Nanobody design review: phage tail assembly chaperone

Target, a phage tail assembly chaperone: MAAKKLNLKALASSATAGFRTKSVTVAEWEGVAVVLREPSSMAWVEWRQIIKPGEDEAAGKPPSAAQEARRNIDADVVLFIDVLLDEDGQHVFTAEDKELVAGIYGPVHARLLKQALDLSTSPEDAEKKPESQTPNS

Starting nanobody (VHH), numbered sequentially along the chain: QLQLVESGGGLVQAGGSLRLSCTASGSADLMGWFRQGPGKEREFVAVIVGKRGRTYYVDSVKGRFTISRDNAKNTLYLQMNSLKSEDTAVYYCAARNFLNAEAYRYWGKGTRVTVSS

Here is the predicted structure of the unmutated complex.
């Protein structure tokens, strides 16, 4: 096993590099600590592809209530997977876990996602506020 | 039941500006604007997500339109500058909450924007 060495590529490629983060304790999960991070640009790209009308809907075929609910779950799940890290800064879930996470997705997951989204600053707010201010919650 | 009411539409010359408002009867995690032009399907315009307001725009309006929200008044805005004839559409406000997997996207009745040359 090679000794750990400082590697600029590995450091800059870590899941937390270049992101705002927040450590939270999840009471419903026996008090475990997790790290929430703001969503990556690629997660927002995937999210946008899910929420925009598909070709069938553009042709005038509206989705059922169940199809809309599933679309919302799938969109939230791709963001949730991207933002949830363990204490070592590693993703808890991966893209291969999407169906698993969609099947268990509930109020705790939604709360965590909302907290992660609250780390982001809008482009309008960023232009108006000094960089030295840090967001809460 | 979240209710959305749009206002601010009207007739404007190309190159002009309009500001749309959408007042919600309660808070929403995700709010956005969609539009439907003559003979076209409804298309995404802009969205603001979360209380801190991450924004995303369709490419055709970037740099010209600005979405914003006033959380205390539950009001969403769309500042539309440098308007073009292709921006002619009925503009719809939409909203959703992340709580509950079955949360619906709520829609207003729309406000008409006509851009004349």
């Amino acid at each position: 096993m090679a000794a750990k060495k400082l590697n600029l590529k590995a450091l800059a490629s870590s899941a937390t590099a270049g992101f705002r983060t927040k450590s939270v304790t999840v009471a419903e999960w026996e008090g475990v600590a997790v790290v929430l991070r703001e969503p990556s640009s690629m997660a927002w790209v995937e999210w946008r592809q899910i929420i925009k009308p598909g070709e069938d809907e553009a042709a005038g075929k509206p989705p059922s209530a169940a199809q809309e609910a599933r679309r919302n779950i799938d969109a939230d799940v791709v963001l949730f997977i991207d933002v949830l890290l363990d204490e070592d800064g590693q993703h808890v879930f991966t893209a291969e876990d999407k169906e698993l996470v969609a099947g268990i997705y509930g109020p705790v997951h939604a709360r965590l996602l909302k907290q992660a989204l609250d780390l982001s600053t809008s482009p309008e707010d960023a232009e108006k506020k000094p960089e030295s201010q840090t967001p809460n919650s | 039941q979240l209710q959305l009411v749009e206002s601010g539409g009207g007739l404007v010359q190309a190159g002009g500006s309009l500001r749309l408002s959408c007042t919600a009867s309660g808070s929403a995690d995700l709010m956005g604007w969609f539009r439907q032009g003559p003979g076209k399907e409804r298309e995404f315009v802009a969205v603001i997500v979360g209380k801190r307001g991450r924004t995303y725009y369709v490419d055709s309006v970037k740099g010209r339109f600005t979405i914003s929200r006033d959380n205390a008044k539950n009001t969403l805005y769309l500042q539309m500058n440098s308007l073009k004839s292709e921006d002619t559409a009925v503009y719809y406000c939409a909203a959703r909450n992340f709580l509950n997997a079955e949360a619906y996207r709520y829609w207003g009745k729309g406000t008409r924007v006509t851009v004349s040359s």

All structures and binding effects here are computed rather than measured, and only experiments could confirm them.

Round 1. R96→Y replaces a binder arginine that rests against target N72 and forms a salt bridge with target D76. Were the binder to take on this substitution, the predicted result would be a loss of binding. The model cannot place the variant reliably, so the lost charge pairing is only a possible cause. The starting design remains the running best.

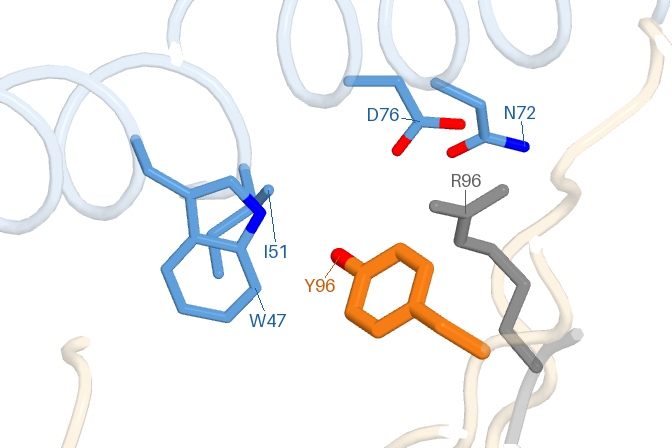
R96→Y, with the old side chain in gray, the new one in orange, and target W47, I51, N72 and D76 in blue. These views use one predicted model apiece and draw its polar contacts as dashes; a bond that most other predictions lack is treated as absent in the text.

Round 2. R52→G + A103→Y + Y104→K changes lightly engaged positions: binder R52 skims target D118, S120, S122 and D125, binder A103 makes a backbone hydrogen bond to target N72, and binder Y104 grazes target A65. This form of the binder is predicted to grip the target far more tightly and becomes the running best. Binder Y103 keeps the backbone bond and lies against target A69, I73 and Y105, while the new glycine and lysine make little contact. The binder also resettles, trading some older contacts for new ones on target W44, W47 and I51. Covering nonpolar surface with the tyrosine ring plausibly helps, but no single substitution can be credited.

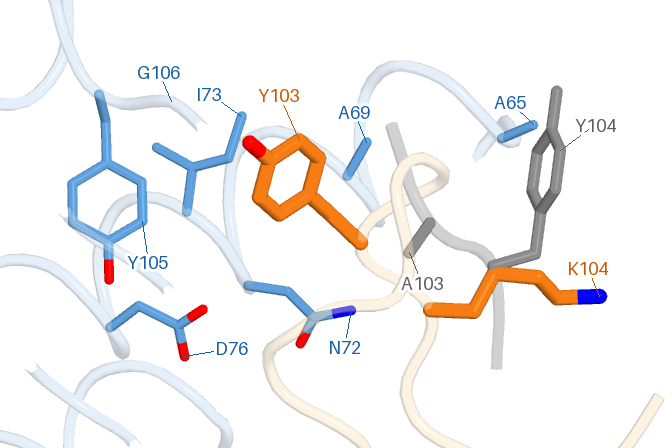
A103→Y + Y104→K, with target A65, A69, N72, I73 and Y105.

Round 3. Y56→L + L99→S + Y103→R alters binder residues that touch, respectively, target W44, target A110, R111 and K114, and target A69, I73 and Y105. Once these are in the sequence, affinity is expected to be lower, so none is kept. In a shifted pose, binder L56 still meets target W44, but binder S99 only brushes target A110. Binder R103 retains target N72 and I73 and hydrogen-bonds to the backbone of target Y105, but leaves A69. Reduced nonpolar coverage is a likely cost, though the individual effects cannot be separated.

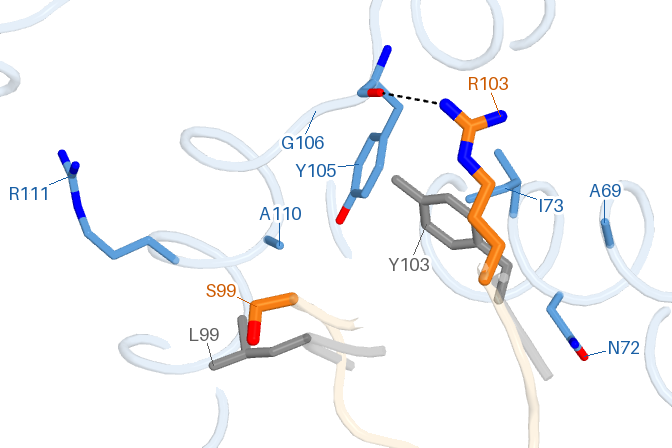
L99→S + Y103→R, with target A69, I73, Y105, A110 and R111.

Round 4. R96→Y is now made on the round 2 design, where binder R96 forms a salt bridge with target D76. Were the binder to adopt it here, the computed result would be an improvement in binding, and it joins the running best. Binder Y96 lies against target N72 and D76 and hydrogen-bonds to D76, while binder V49 reaches target S120. Tyrosine seems to supply packing while still giving the aspartate a polar partner. The contrast with round 1 suggests that this depends on the surroundings created in round 2.

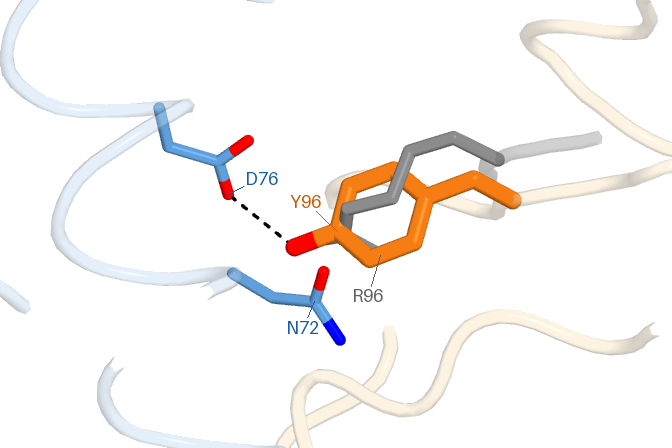
R96→Y, with target N72 and D76.

Round 5. R105→I replaces a binder arginine that leans on target I51 and N72 and hydrogen-bonds to the latter. The R105→I form is modelled as gripping the target less tightly and is set aside. The isoleucine touches only target N72, and as the pose moves, binder V49 leaves target S120. A short, branched side chain probably lacks the reach for target I51, and it cannot replace the hydrogen bond.

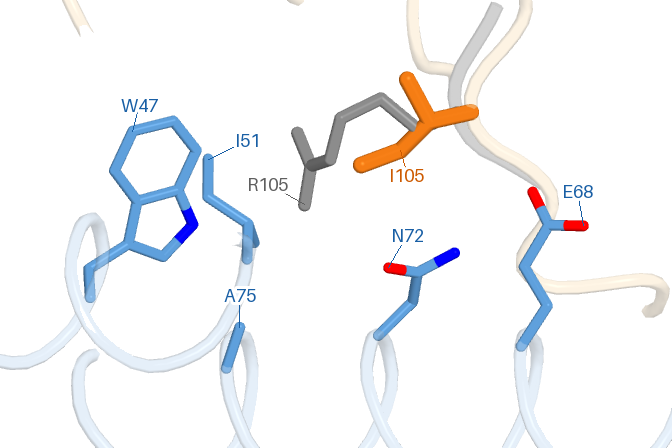
R105→I, with target W47, I51, E68 and N72.

Round 6. G52→R + R54→G + Y96→L changes binder G52, which has no stable partner, binder R54, which touches target S120, and binder Y96, which engages target N72 and D76. Once these are in place, predicted affinity is far lower, and the running best stands. In an altered pose, binder R52 contacts target T121 and S122 and forms a salt bridge with target E131, but sits near the similarly charged target R20. Binder G54 and L96 make only glancing contact. Losing the bond to target D76 and introducing repulsion may both outweigh the gains.

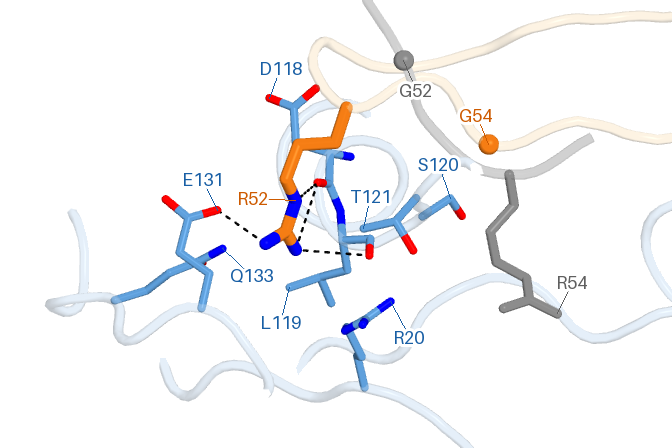
G52→R + R54→G, with target R20, D118, S120, T121 and E131.

Round 7. Y56→F removes the hydroxyl from a binder tyrosine that, in the running best, both presses against target W44 and hydrogen-bonds to it. Were the binder to take this on, the predicted result would be a large loss of binding, so tyrosine stays. The phenylalanine still touches W44 but makes no bond. The pose drifts, separating binder L30 from target W44 and binder V49 from target S120. The hydroxyl appears to help hold this part of the interface in register.

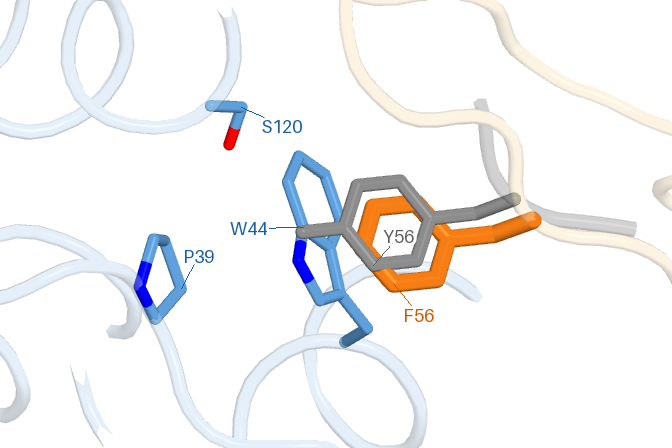
Y56→F, with target P39, W44 and S120.

Round 8. Y56→W puts a larger ring in place of the same binder tyrosine, the hydrogen-bonding partner of target W44. The Y56→W form is computed to grip far less tightly and is not kept. The new tryptophan touches target S41 and W44 in a displaced pose, without the hydrogen bond. Together with round 7, this suggests that aromatic surface cannot stand in for a well-placed hydroxyl.

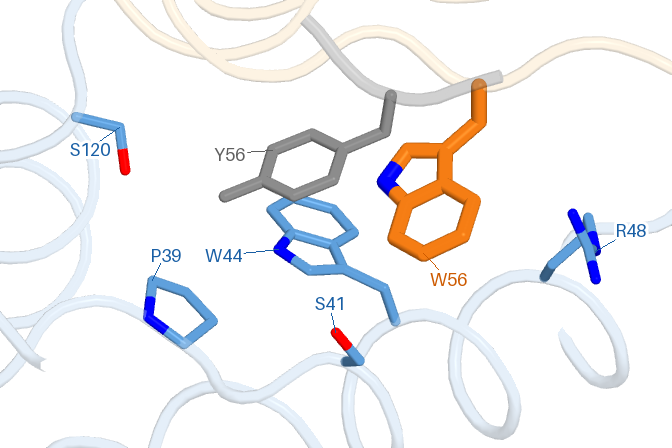
Y56→W, with target P39, S41, W44 and R48.

Round 9. L30→Y enlarges a binder leucine nestled against target W44 and W47. Once it is in the sequence, expected affinity is about unchanged, and the running best keeps leucine. The tyrosine touches only W47. As the binder repositions, its F34 moves from target I51 to P53 and its F44 from target W47 to K52, among other exchanges. Gains and losses seem roughly to cancel.

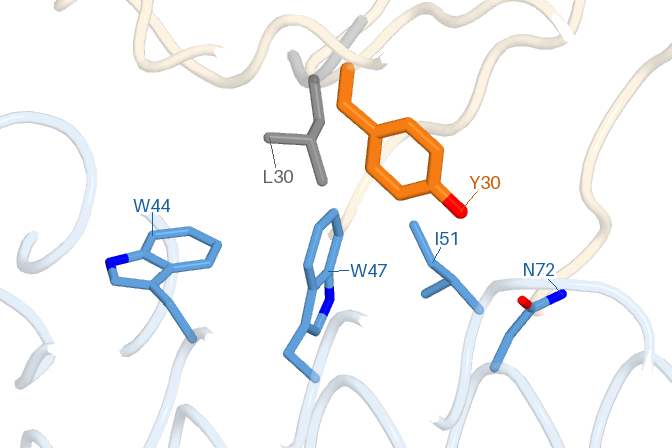
L30→Y, with target W44, W47, I51 and N72.

Round 10. Y103→G strips the side chain from a binder residue that covers target A69, I73 and Y105 and bonds through its backbone to target N72. Were the binder to take on glycine here, the modelled result would be a large loss of binding, so tyrosine is retained. Binder G103 scarcely reaches N72, and in the changed pose binder R105 also loses its bond to that residue. New contacts from binder Y96 and F98 do not compensate. The ring probably anchors the loop, which glycine may also make more flexible.

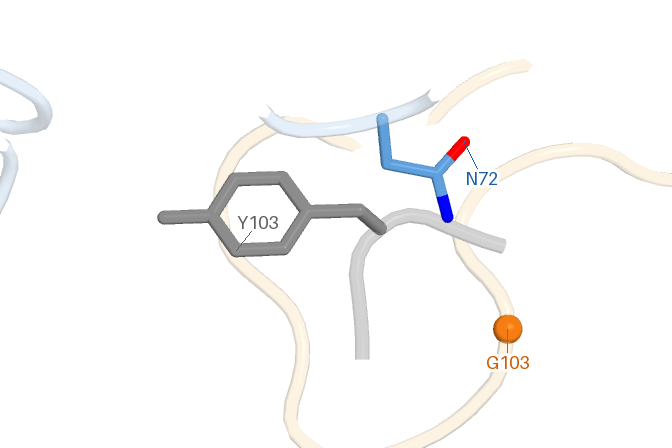
Y103→G near target N72, with the old binder laid onto the new pose.

Round 11. K104→S shortens a binder lysine that only grazes target N72. The K104→S form is predicted to hold the target far less tightly and is dropped. The serine actually sits against N72 and hydrogen-bonds to it, but the pose changes: binder D29 loses its packing against target K114, binder F44 leaves target W47, and binder Y96 moves toward target W47 and I51. The local bond may come at the expense of the wider fit.

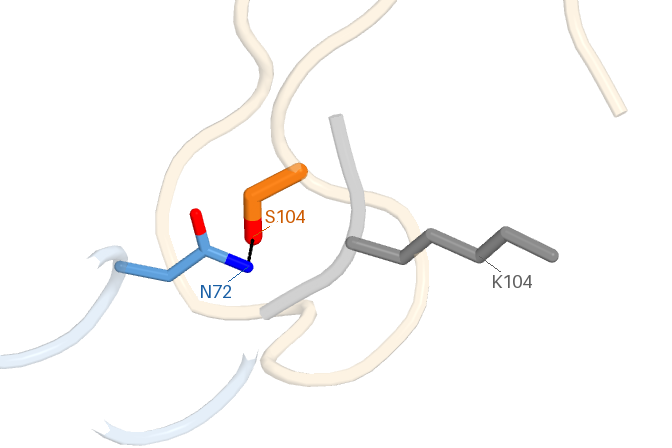
K104→S, with target N72.

Round 12. Y96→N puts a small amide in place of the binder ring that lies against target N72 and D76 and hydrogen-bonds to D76. Once it is in the sequence, computed affinity is far lower, leaving the running best as it is. The asparagine finds no lasting partner, and the binder slips, parting its V49 from target S120. Polarity alone appears insufficient without the length to reach the aspartate.

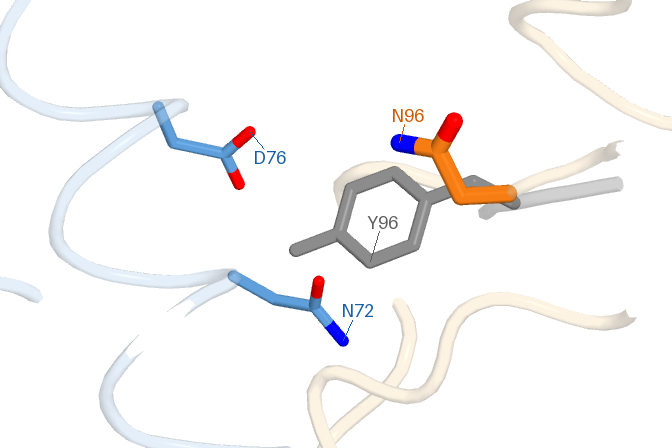
Y96→N, with target N72 and D76.

Round 13. R105→F exchanges the binder arginine that touches target I51 and hydrogen-bonds to target N72 for an aromatic residue. Were the binder to take it on, the predicted result would be an improvement in binding, making this the running best. Binder F105 settles against target W47 and I51 and makes a backbone hydrogen bond to target E68. Binder V47 also meets target W47 and binder K51 engages target D118, although binder V49 leaves target S120. Given the isoleucine in round 5, the benefit probably comes from the ring's reach and flat shape more than from hydrophobicity alone.

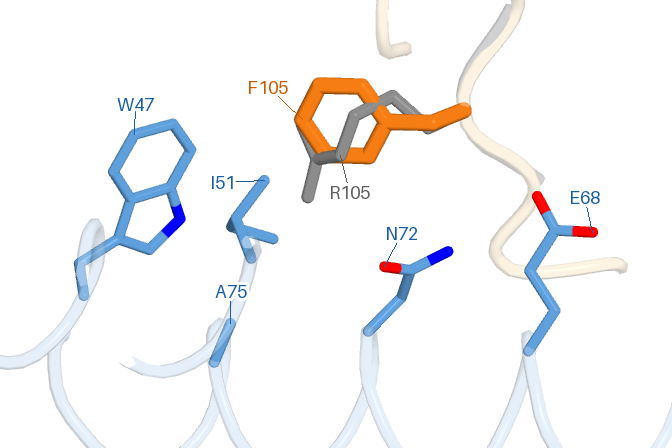
R105→F, with target W47, I51, E68 and N72.

Round 14. L30→I swaps the binder leucine beside target W44 and W47 for its isomer. The L30→I form is expected to grip far less tightly, so leucine remains. Isoleucine still touches both tryptophans. Elsewhere, binder F44 loses target W47 and binder V49 loses target L117, while binder F98 gains target L79. Branching nearer the backbone, which neither leucine nor tyrosine has, may disturb neighboring packing, but the contacts do not fully explain so large an effect.

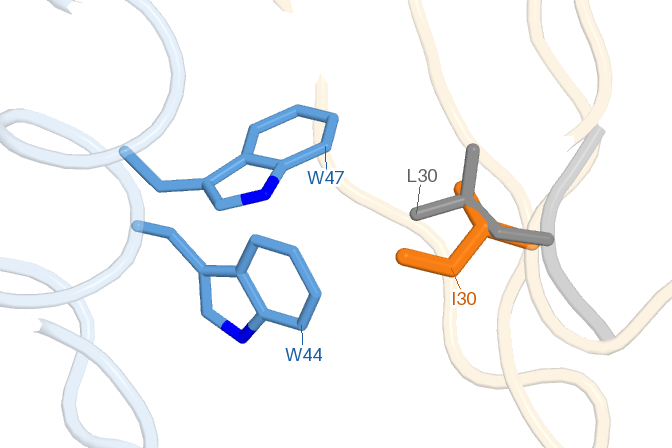
L30→I, with target W44 and W47.

Round 15. F98→G removes a binder ring seated against target D76, L113 and L117. Once it is in the sequence, predicted affinity is far lower, and it is not carried forward. No dependable bound arrangement emerges, so the new contacts are unknown. Uncovering the target leucines and loosening the loop are both plausible causes.

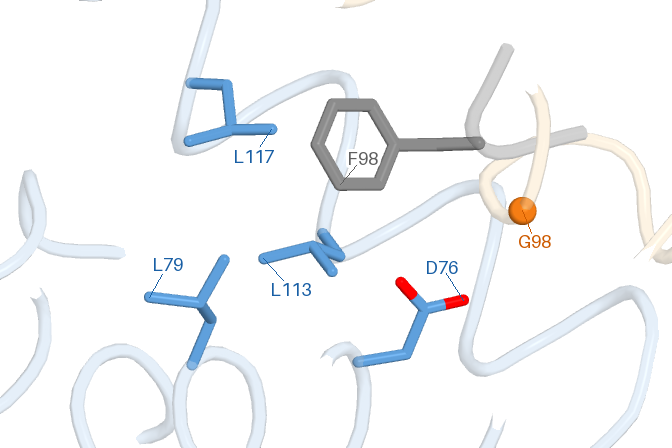
F98→G, with target D76, L79, L113 and L117.

The best design overall comes from round 13. It carries R52→G + R96→Y + A103→Y + Y104→K + R105→F and is predicted to bind far better than the start, through a confidently modelled interface.

Final sequence: QLQLVESGGGLVQAGGSLRLSCTASGSADLMGWFRQGPGKEREFVAVIVGKGGRTYYVDSVKGRFTISRDNAKNTLYLQMNSLKSEDTAVYYCAAYNFLNAEYKFYWGKGTRVTVSS

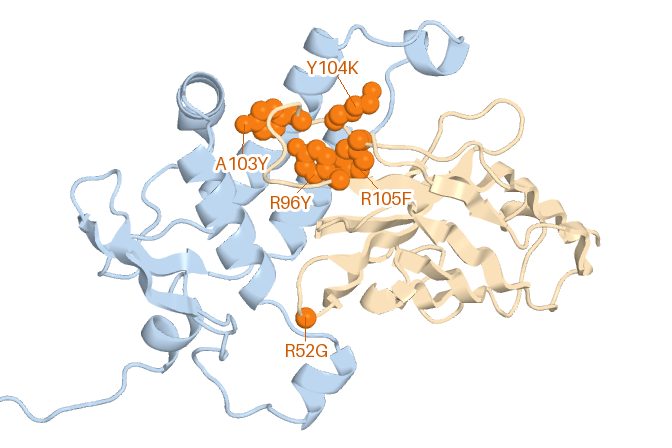
The whole final complex, with the target in pale blue, the binder in pale orange, and side chains that differ from the start as orange spheres.

The predictions favor a binder that lays aromatic side chains along the target's helices and secures them with hydrogen bonds. Binder Y56 offers both ring and hydroxyl to target W44, and binder Y96 does the same for target D76, provided the round 2 substitutions are present. Binder F98 covers target L113 and L117, binder Y103 covers target A69, I73 and Y105, and binder F105 spans target W47 and I51. Leucine suits binder position 30 beside the target tryptophans, with tyrosine tolerated. Binder D29 forms a salt bridge with target K114 and binder L99 rests on target A110 and K114, though neither is tested alone.

The predictions disfavor glycine at binder positions 98 and 103, short side chains at 96, isoleucine at 30 or 105, rings without the hydroxyl at 56, and serine in place of lysine at 104. They favor an added contact only when the rest of the interface fits well around it.